User: Which surface does this 65-residue minibinder cover on its target, a CENP-V/GFA domain-containing protein from Alphaproteobacteria?

Target: MSKTMIGHCLCGAVTVELVGAKAELEICQCTMCRRWGGAFYAALAGDSFTLGGEEAVTAYASSDWGERAFCSKCGTNIWWRFKPTGNRSFSAGLFDEAEQLGIEKEIFVDEAADWCRLQGDHPRQTGEEVIAEAKAAGFTFD

Starting binder: GSGLSSSRRAYLQNSPRGRAAKRRFMRNMRDMMAKMMGASEEEKKEIAARMQLAYDDYIRFMASI

Model: Its second and third helices cover the target's Ser62–Trp65 loop, strands bearing Trp80 and Phe82, and a helix leading into the tail around Phe139. The structures and binding effects described here, however plausible, are computed rather than measured. Each trial is compared with the parent, the best design so far.

User: Will the target be bound less tightly after p.Met33Ile?

Model: No, about equally tightly, by prediction. Isoleucine keeps methionine's contacts with target Phe108, Val130 and Ile131, losing only Gly127. This greasy patch seems to accept either hydrophobic side chain. The parent keeps methionine.

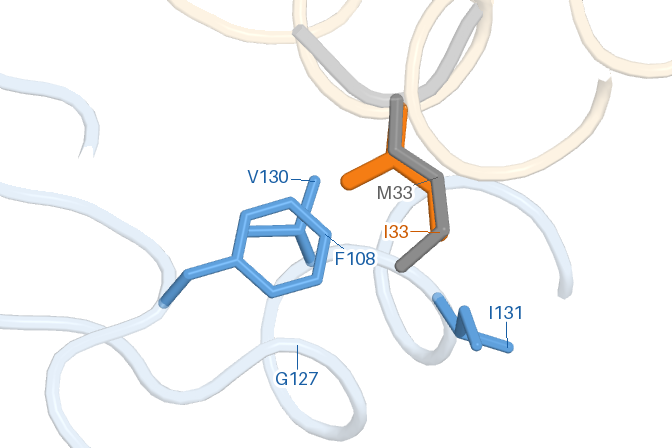
The p.Met33Ile swap, with the old side chain gray, the new one orange, and target Phe108, Gly127, Val130 and Ile131 blue. Here and below, any dashes link polar atoms that lie close in one sampled model; some don't hold up in repeat predictions, and the text doesn't count them.

User: What is your best estimate: does p.Ala48Phe/p.Arg50Ile strengthen, weaken or preserve binding?

Model: Weakens, by this estimate, so the parent stays. In the binder's third helix, Ala48 sits against target Ala137, Gly138 and Phe139, while Arg50 leans on target Trp65. The variant cannot be placed reliably, leaving its contacts unknown. Phenylalanine may crowd alanine's space, but neither swap can be blamed alone.

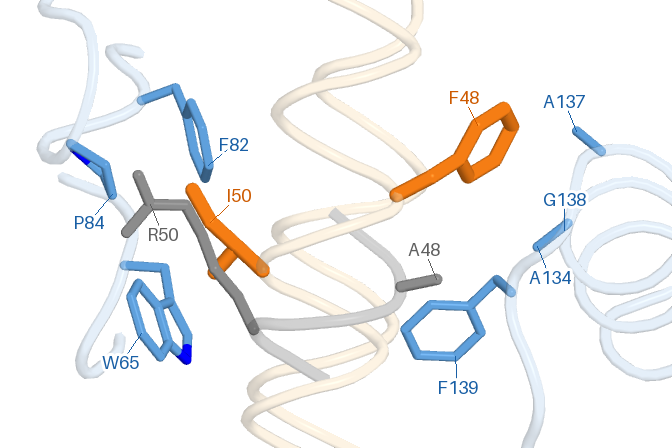
The p.Ala48Phe/p.Arg50Ile swaps, with target residues including Trp65, Ala137 and Phe139.

User: I'm tempted to drop p.Arg30Asp/p.Ala54Asp. Would I miss a better binder?

Model: No, drop it; predicted binding declines. Binder Arg30, in the second helix, touches target Cys30 and Phe108 and forms a salt bridge with Glu111. Binder Ala54, in the third, has no lasting contact. Aspartate at 30 could turn attraction into repulsion, although two swaps and an uncertain binding geometry leave that unresolved.

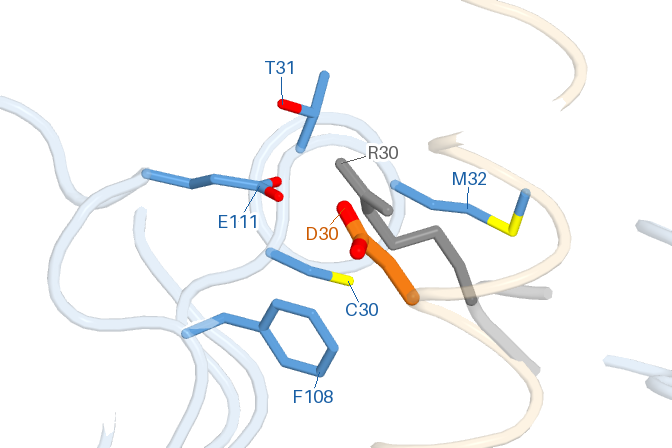
The p.Arg30Asp swap near target Cys30, Phe108 and Glu111.

User: Could you check whether p.Lys35Ala gives the target a stronger partner than the parent?

Model: Yes, a stronger predicted partner, which becomes the parent. Lysine, in the second helix, lies against target Trp80, Phe82 and Asn87; alanine touches only Phe82. Binder Met32 also reaches target Phe82 now, while binder Arg50 leaves target Trp65. Removing a long, charged side chain from an aromatic surface may be worth more than the contacts it costs.

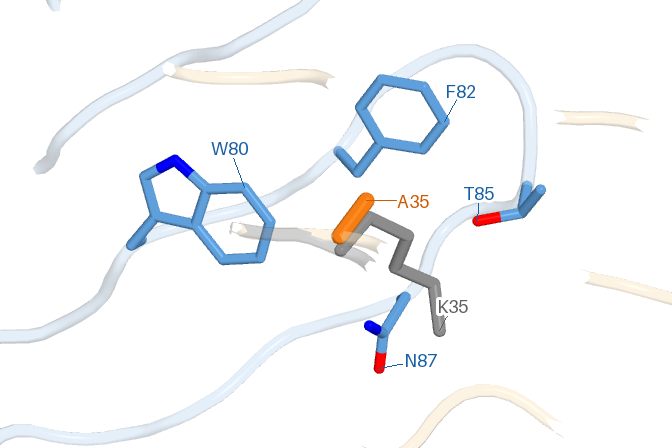
The p.Lys35Ala swap beside target Trp80, Phe82, Thr85 and Asn87.

User: Would p.Ala34Phe strengthen the binder's grip?

Model: Yes, it strengthens modelled binding and is carried forward. This second-helix alanine reaches only target Trp80, whereas phenylalanine also meets Cys28 and Tyr41, probably filling space a methyl group leaves empty. Binder Ala35, Ile47 and Arg50 pick up contacts with target Trp80, Phe82 and Trp65, respectively.

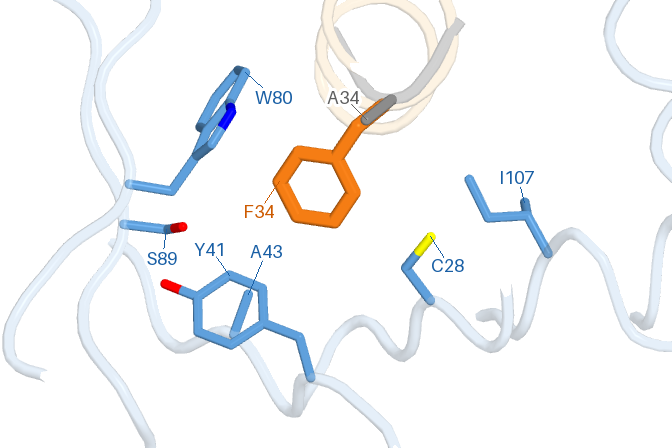
The p.Ala34Phe swap among target residues including Cys28, Tyr41 and Trp80.

User: Will the target be held less tightly after p.Gln52Phe?

Model: Yes, less tightly in the prediction, so glutamine stays. From the third helix, it rests on target Phe139 and Thr140 and hydrogen-bonds to the latter's backbone and side chain. Phenylalanine cannot make those bonds and finds no stable contact, which likely explains the decline. Binder Phe34 gains target Ala43, but binder Met36 and Tyr55 lose target Glu133 and Phe139, respectively.

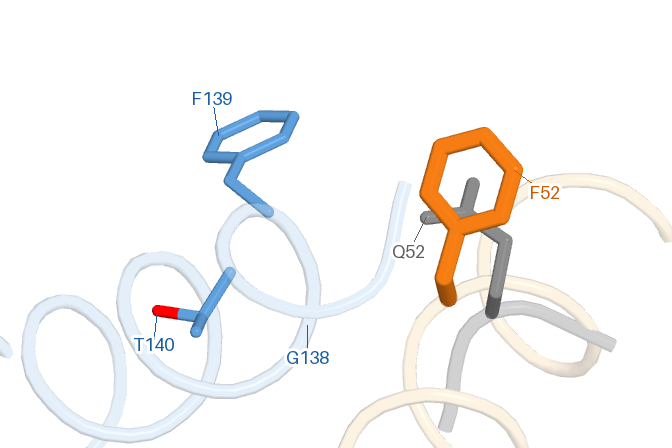
The p.Gln52Phe swap beside target Gly138, Phe139 and Thr140.

User: By your estimate, does p.Lys45Arg strengthen, weaken or preserve binding?

Model: Preserves it, by this estimate. The third-helix lysine only grazes target Ala137, and arginine settles against it more fully. The charge is unchanged, and the extra contact apparently adds little. The parent stands.

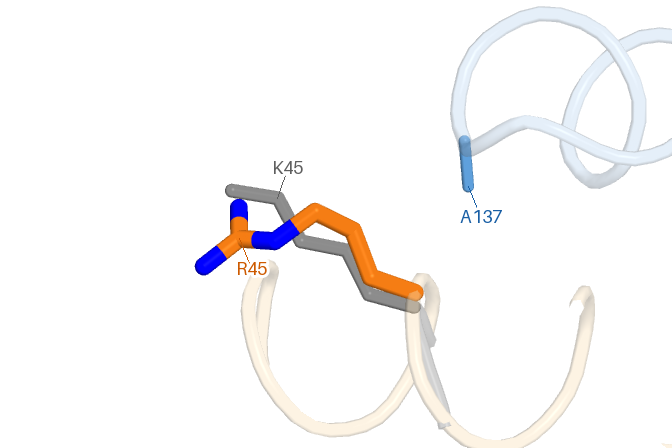
The p.Lys45Arg swap next to target Ala137.

User: Would dropping p.Arg50Phe/p.Ala54Asp from the panel mean missing a better binder?

Model: Yes, keep it as the new parent; it is predicted to bind better. Binder Phe50 retains arginine's contacts with target Trp65 and Pro84 and adds Phe82, plausibly a good setting for a ring. Unlike alanine, binder Asp54 touches and hydrogen-bonds to target Trp65, despite the like charge of target Asp64 nearby.

Elsewhere, binder Met37 meets target Ile27, binder Lys44 forms a salt bridge with target Glu133, and binder Tyr55 hydrogen-bonds to the backbone of target Asp142. Neither swap earns the credit alone, but aspartate at 54 is evidently acceptable in this company.

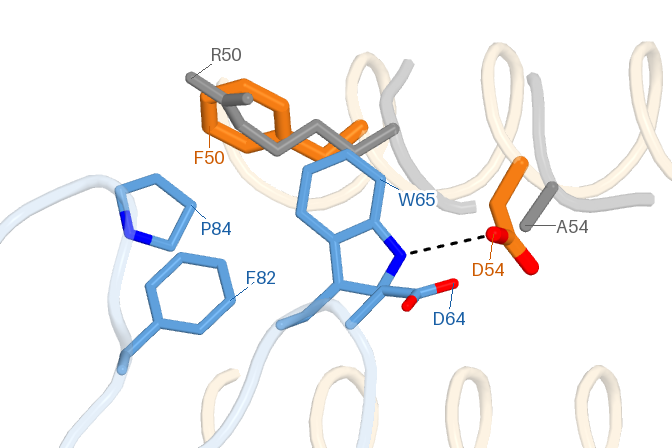
The p.Arg50Phe/p.Ala54Asp swaps with target Asp64, Trp65, Phe82 and Pro84.

User: Does p.Ile65Leu give the target a stronger partner than the parent?

Model: No, an equivalent one, as computed, and it is not adopted. At the binder's terminal loop, neither side chain steadily engages the target.

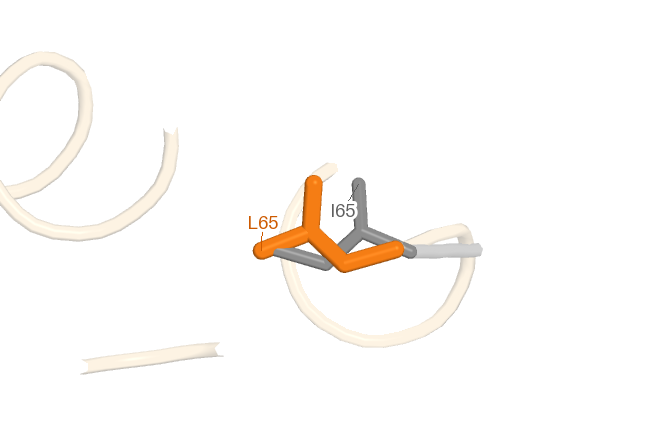
The p.Ile65Leu swap, with no target residue near enough to draw.

User: Would p.Ile59Lys tighten the grip?

Model: No, predicted binding stays roughly where it is. Neither residue has a persistent target contact from this third-helix position, so the added charge seems to matter little. The parent is unchanged.

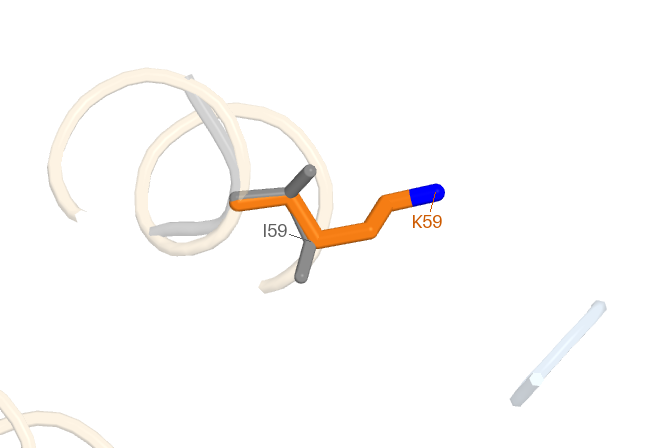
The p.Ile59Lys swap, with no target residue in drawing range.

User: Will binding be looser after p.Tyr55Asn?

Model: Yes, far looser by prediction, so tyrosine stays. It extends from the third helix onto target Phe139 and Phe141 and hydrogen-bonds to the backbone of Asp142. Asparagine keeps only Phe139, presumably lacking the reach and aromatic surface to hold the target's tail.

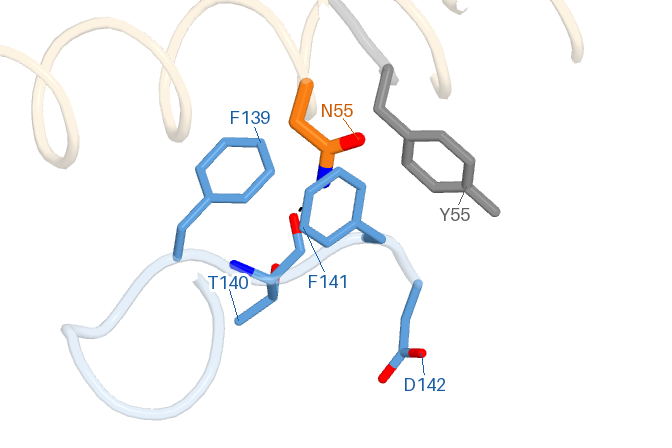
The p.Tyr55Asn swap along target Phe139, Thr140, Phe141 and Asp142.

User: Do you expect p.Met32Leu/p.Glu46Met/p.Ile59Lys to strengthen, weaken or preserve binding?

Model: Strengthen, by this estimate, and all three swaps enter the parent. In this comparison, binder Met32 touches target Trp65, while leucine spans Trp65 and Phe82. In the third helix, Met46 rests on target Thr85, which glutamate merely brushes. Binder Lys59 still makes no steady contact and is about neutral alone, so better nonpolar packing at 32, 46 or both is the likelier cause.

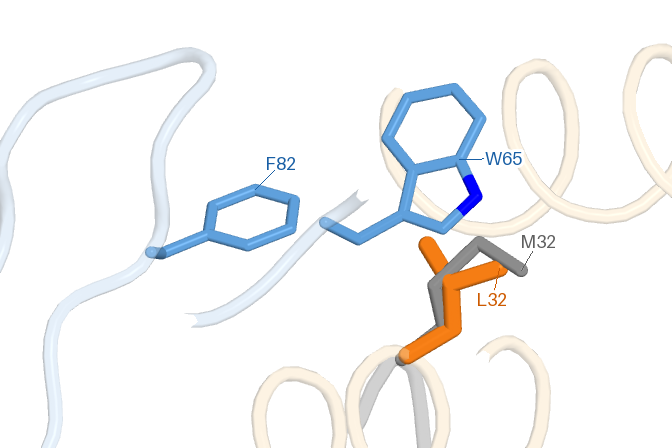
The p.Met32Leu swap beside target Trp65 and Phe82.

User: I'm tempted to leave out p.Asp31Tyr. Would that cost me a better binder?

Model: No, leave it out; computed binding falls sharply. This second-helix aspartate hydrogen-bonds to target Ser62, Ser63 and Trp80 and forms a salt bridge with Arg68. Tyrosine touches a broader area, including target Met32 and Trp65, and bonds to the backbone of Glu67, but gives up those original polar links. Binder Met37 and Asp54 also lose their packing against target Ile27 and Trp65, respectively. Wider contact apparently cannot replace a well-matched polar network.

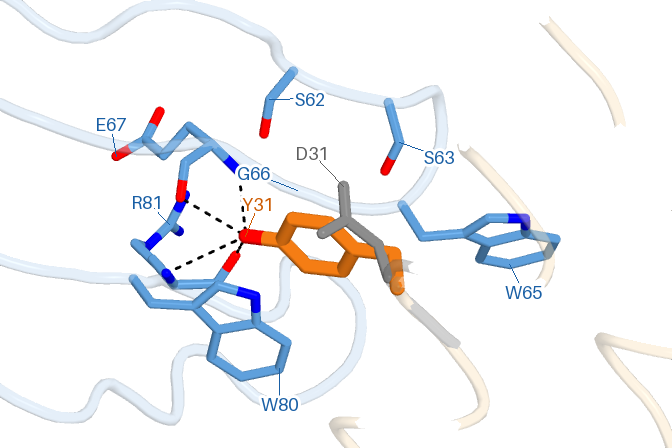
The p.Asp31Tyr swap among target residues including Ser62, Ser63, Glu67 and Trp80.

User: Could you check whether p.Leu32Asp makes a stronger partner?

Model: No, a far weaker one in the prediction, so leucine remains. It nestles against target Trp65 and Phe82, which aspartate hardly reaches. Binder Phe34 and Phe50 also lose target Cys33 and Phe82, respectively, though binder Arg27 gains target Ser63. Since methionine and leucine both fit here, the likely problem is a short, charged group that is costly to strip of water beside aromatic rings.

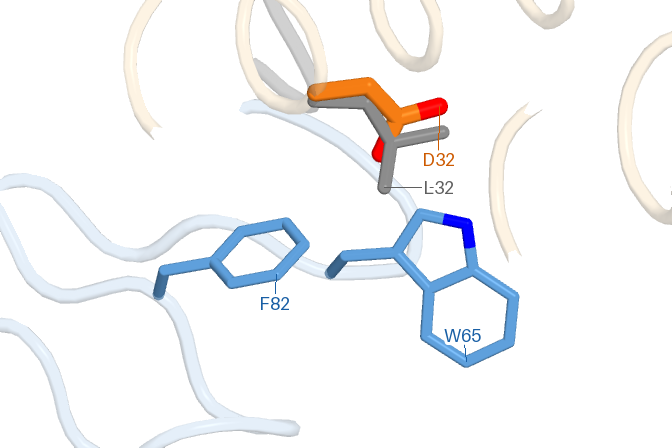
The p.Leu32Asp swap beside target Trp65 and Phe82.

User: Would p.Arg27Tyr/p.Arg30Thr/p.Met51Val strengthen the grip?

Model: No, it greatly weakens the modelled grip and is set aside. Binder Tyr27 still touches target Met32 but lacks arginine's hydrogen bonds to Tyr60 and the Ser62 backbone. Binder Thr30 keeps target Cys30 and Met32 but loses Phe108 and the Glu111 salt bridge. Binder Val51 keeps target Phe139 and trades Ala134 for Trp65. Neighbouring contacts shift too. The lost polar links are plausible causes, but the three effects cannot be separated.

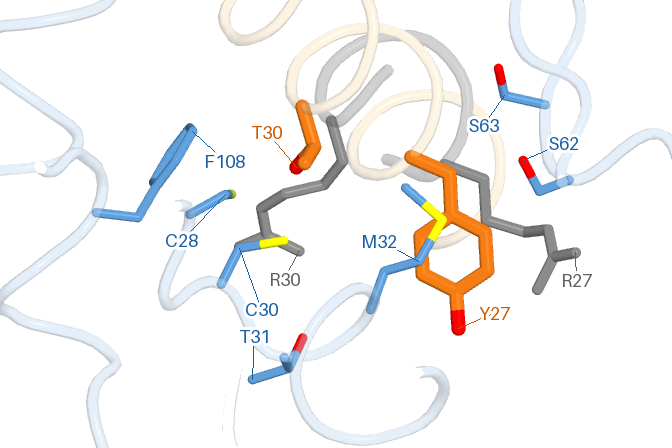
The p.Arg27Tyr/p.Arg30Thr swaps near target Cys30, Met32, Ser62 and Phe108.

User: Will the target be bound less tightly after p.Arg27Asp/p.Asn28Trp?

Model: Yes, far less tightly by prediction, and the parent stands. Binder Arg27 hydrogen-bonds to target Tyr60 and Ser62, while binder Asn28 bonds to the backbone and side chain of target Asp64 and touches Trp65. No dependable arrangement emerges for the variant. Charge reversal near the target's acidic loop, tryptophan's bulk, or both could be responsible.

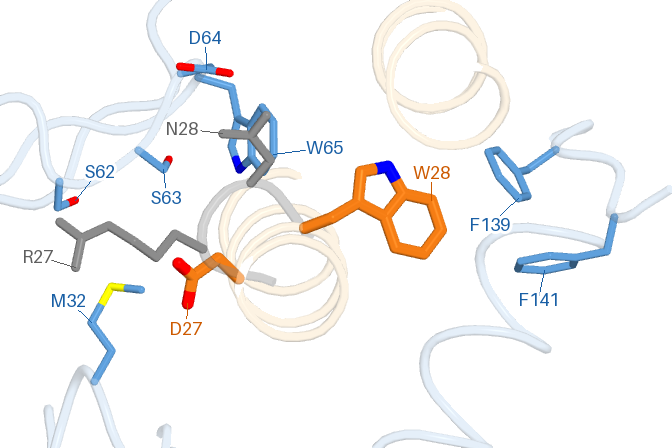
The p.Arg27Asp/p.Asn28Trp swaps near target Met32, Ser62, Asp64 and Trp65.

User: Which design ranks best overall?

Model: The one carrying p.Met32Leu/p.Ala34Phe/p.Lys35Ala/p.Glu46Met/p.Arg50Phe/p.Ala54Asp/p.Ile59Lys. It is predicted to bind far better than the start, with a confidently modelled interface.

Its sequence: GSGLSSSRRAYLQNSPRGRAAKRRFMRNMRDLMFAMMGASEEEKKMIAAFMQLDYDDYKRFMASI

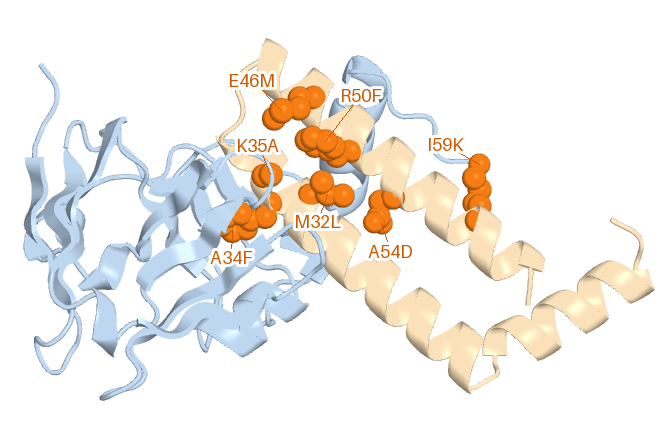
The whole final complex, with the target pale blue, the binder pale orange and side chains that differ from the start as orange spheres.

User: What does this target want from a binder?

Model: The predictions favor nonpolar side chains around target Trp65, Trp80 and Phe82, sized to their sites: a large ring at binder position 34, a small alanine at 35, and leucine or methionine at 32. Binder Met46, Phe50 and Asp54 belong to favorable combinations, though their separate contributions are unknown. Binder position 33 accepts methionine or isoleucine.

They also favor keeping specific anchors: binder Asp31 for the target's serines, Trp80 and Arg68, and binder Gln52 and Tyr55 for the target's tail. Combined swaps suggest, less directly, retaining binder Arg27, Asn28, Arg30, Ala48 and Met51. The swaps at binder positions 45, 59 and 65 change little.

They disfavor aspartate at binder position 32, lysine at 35, a short polar residue at 55, and aromatic rings in place of the hydrogen-bonding side chains at 31 and 52.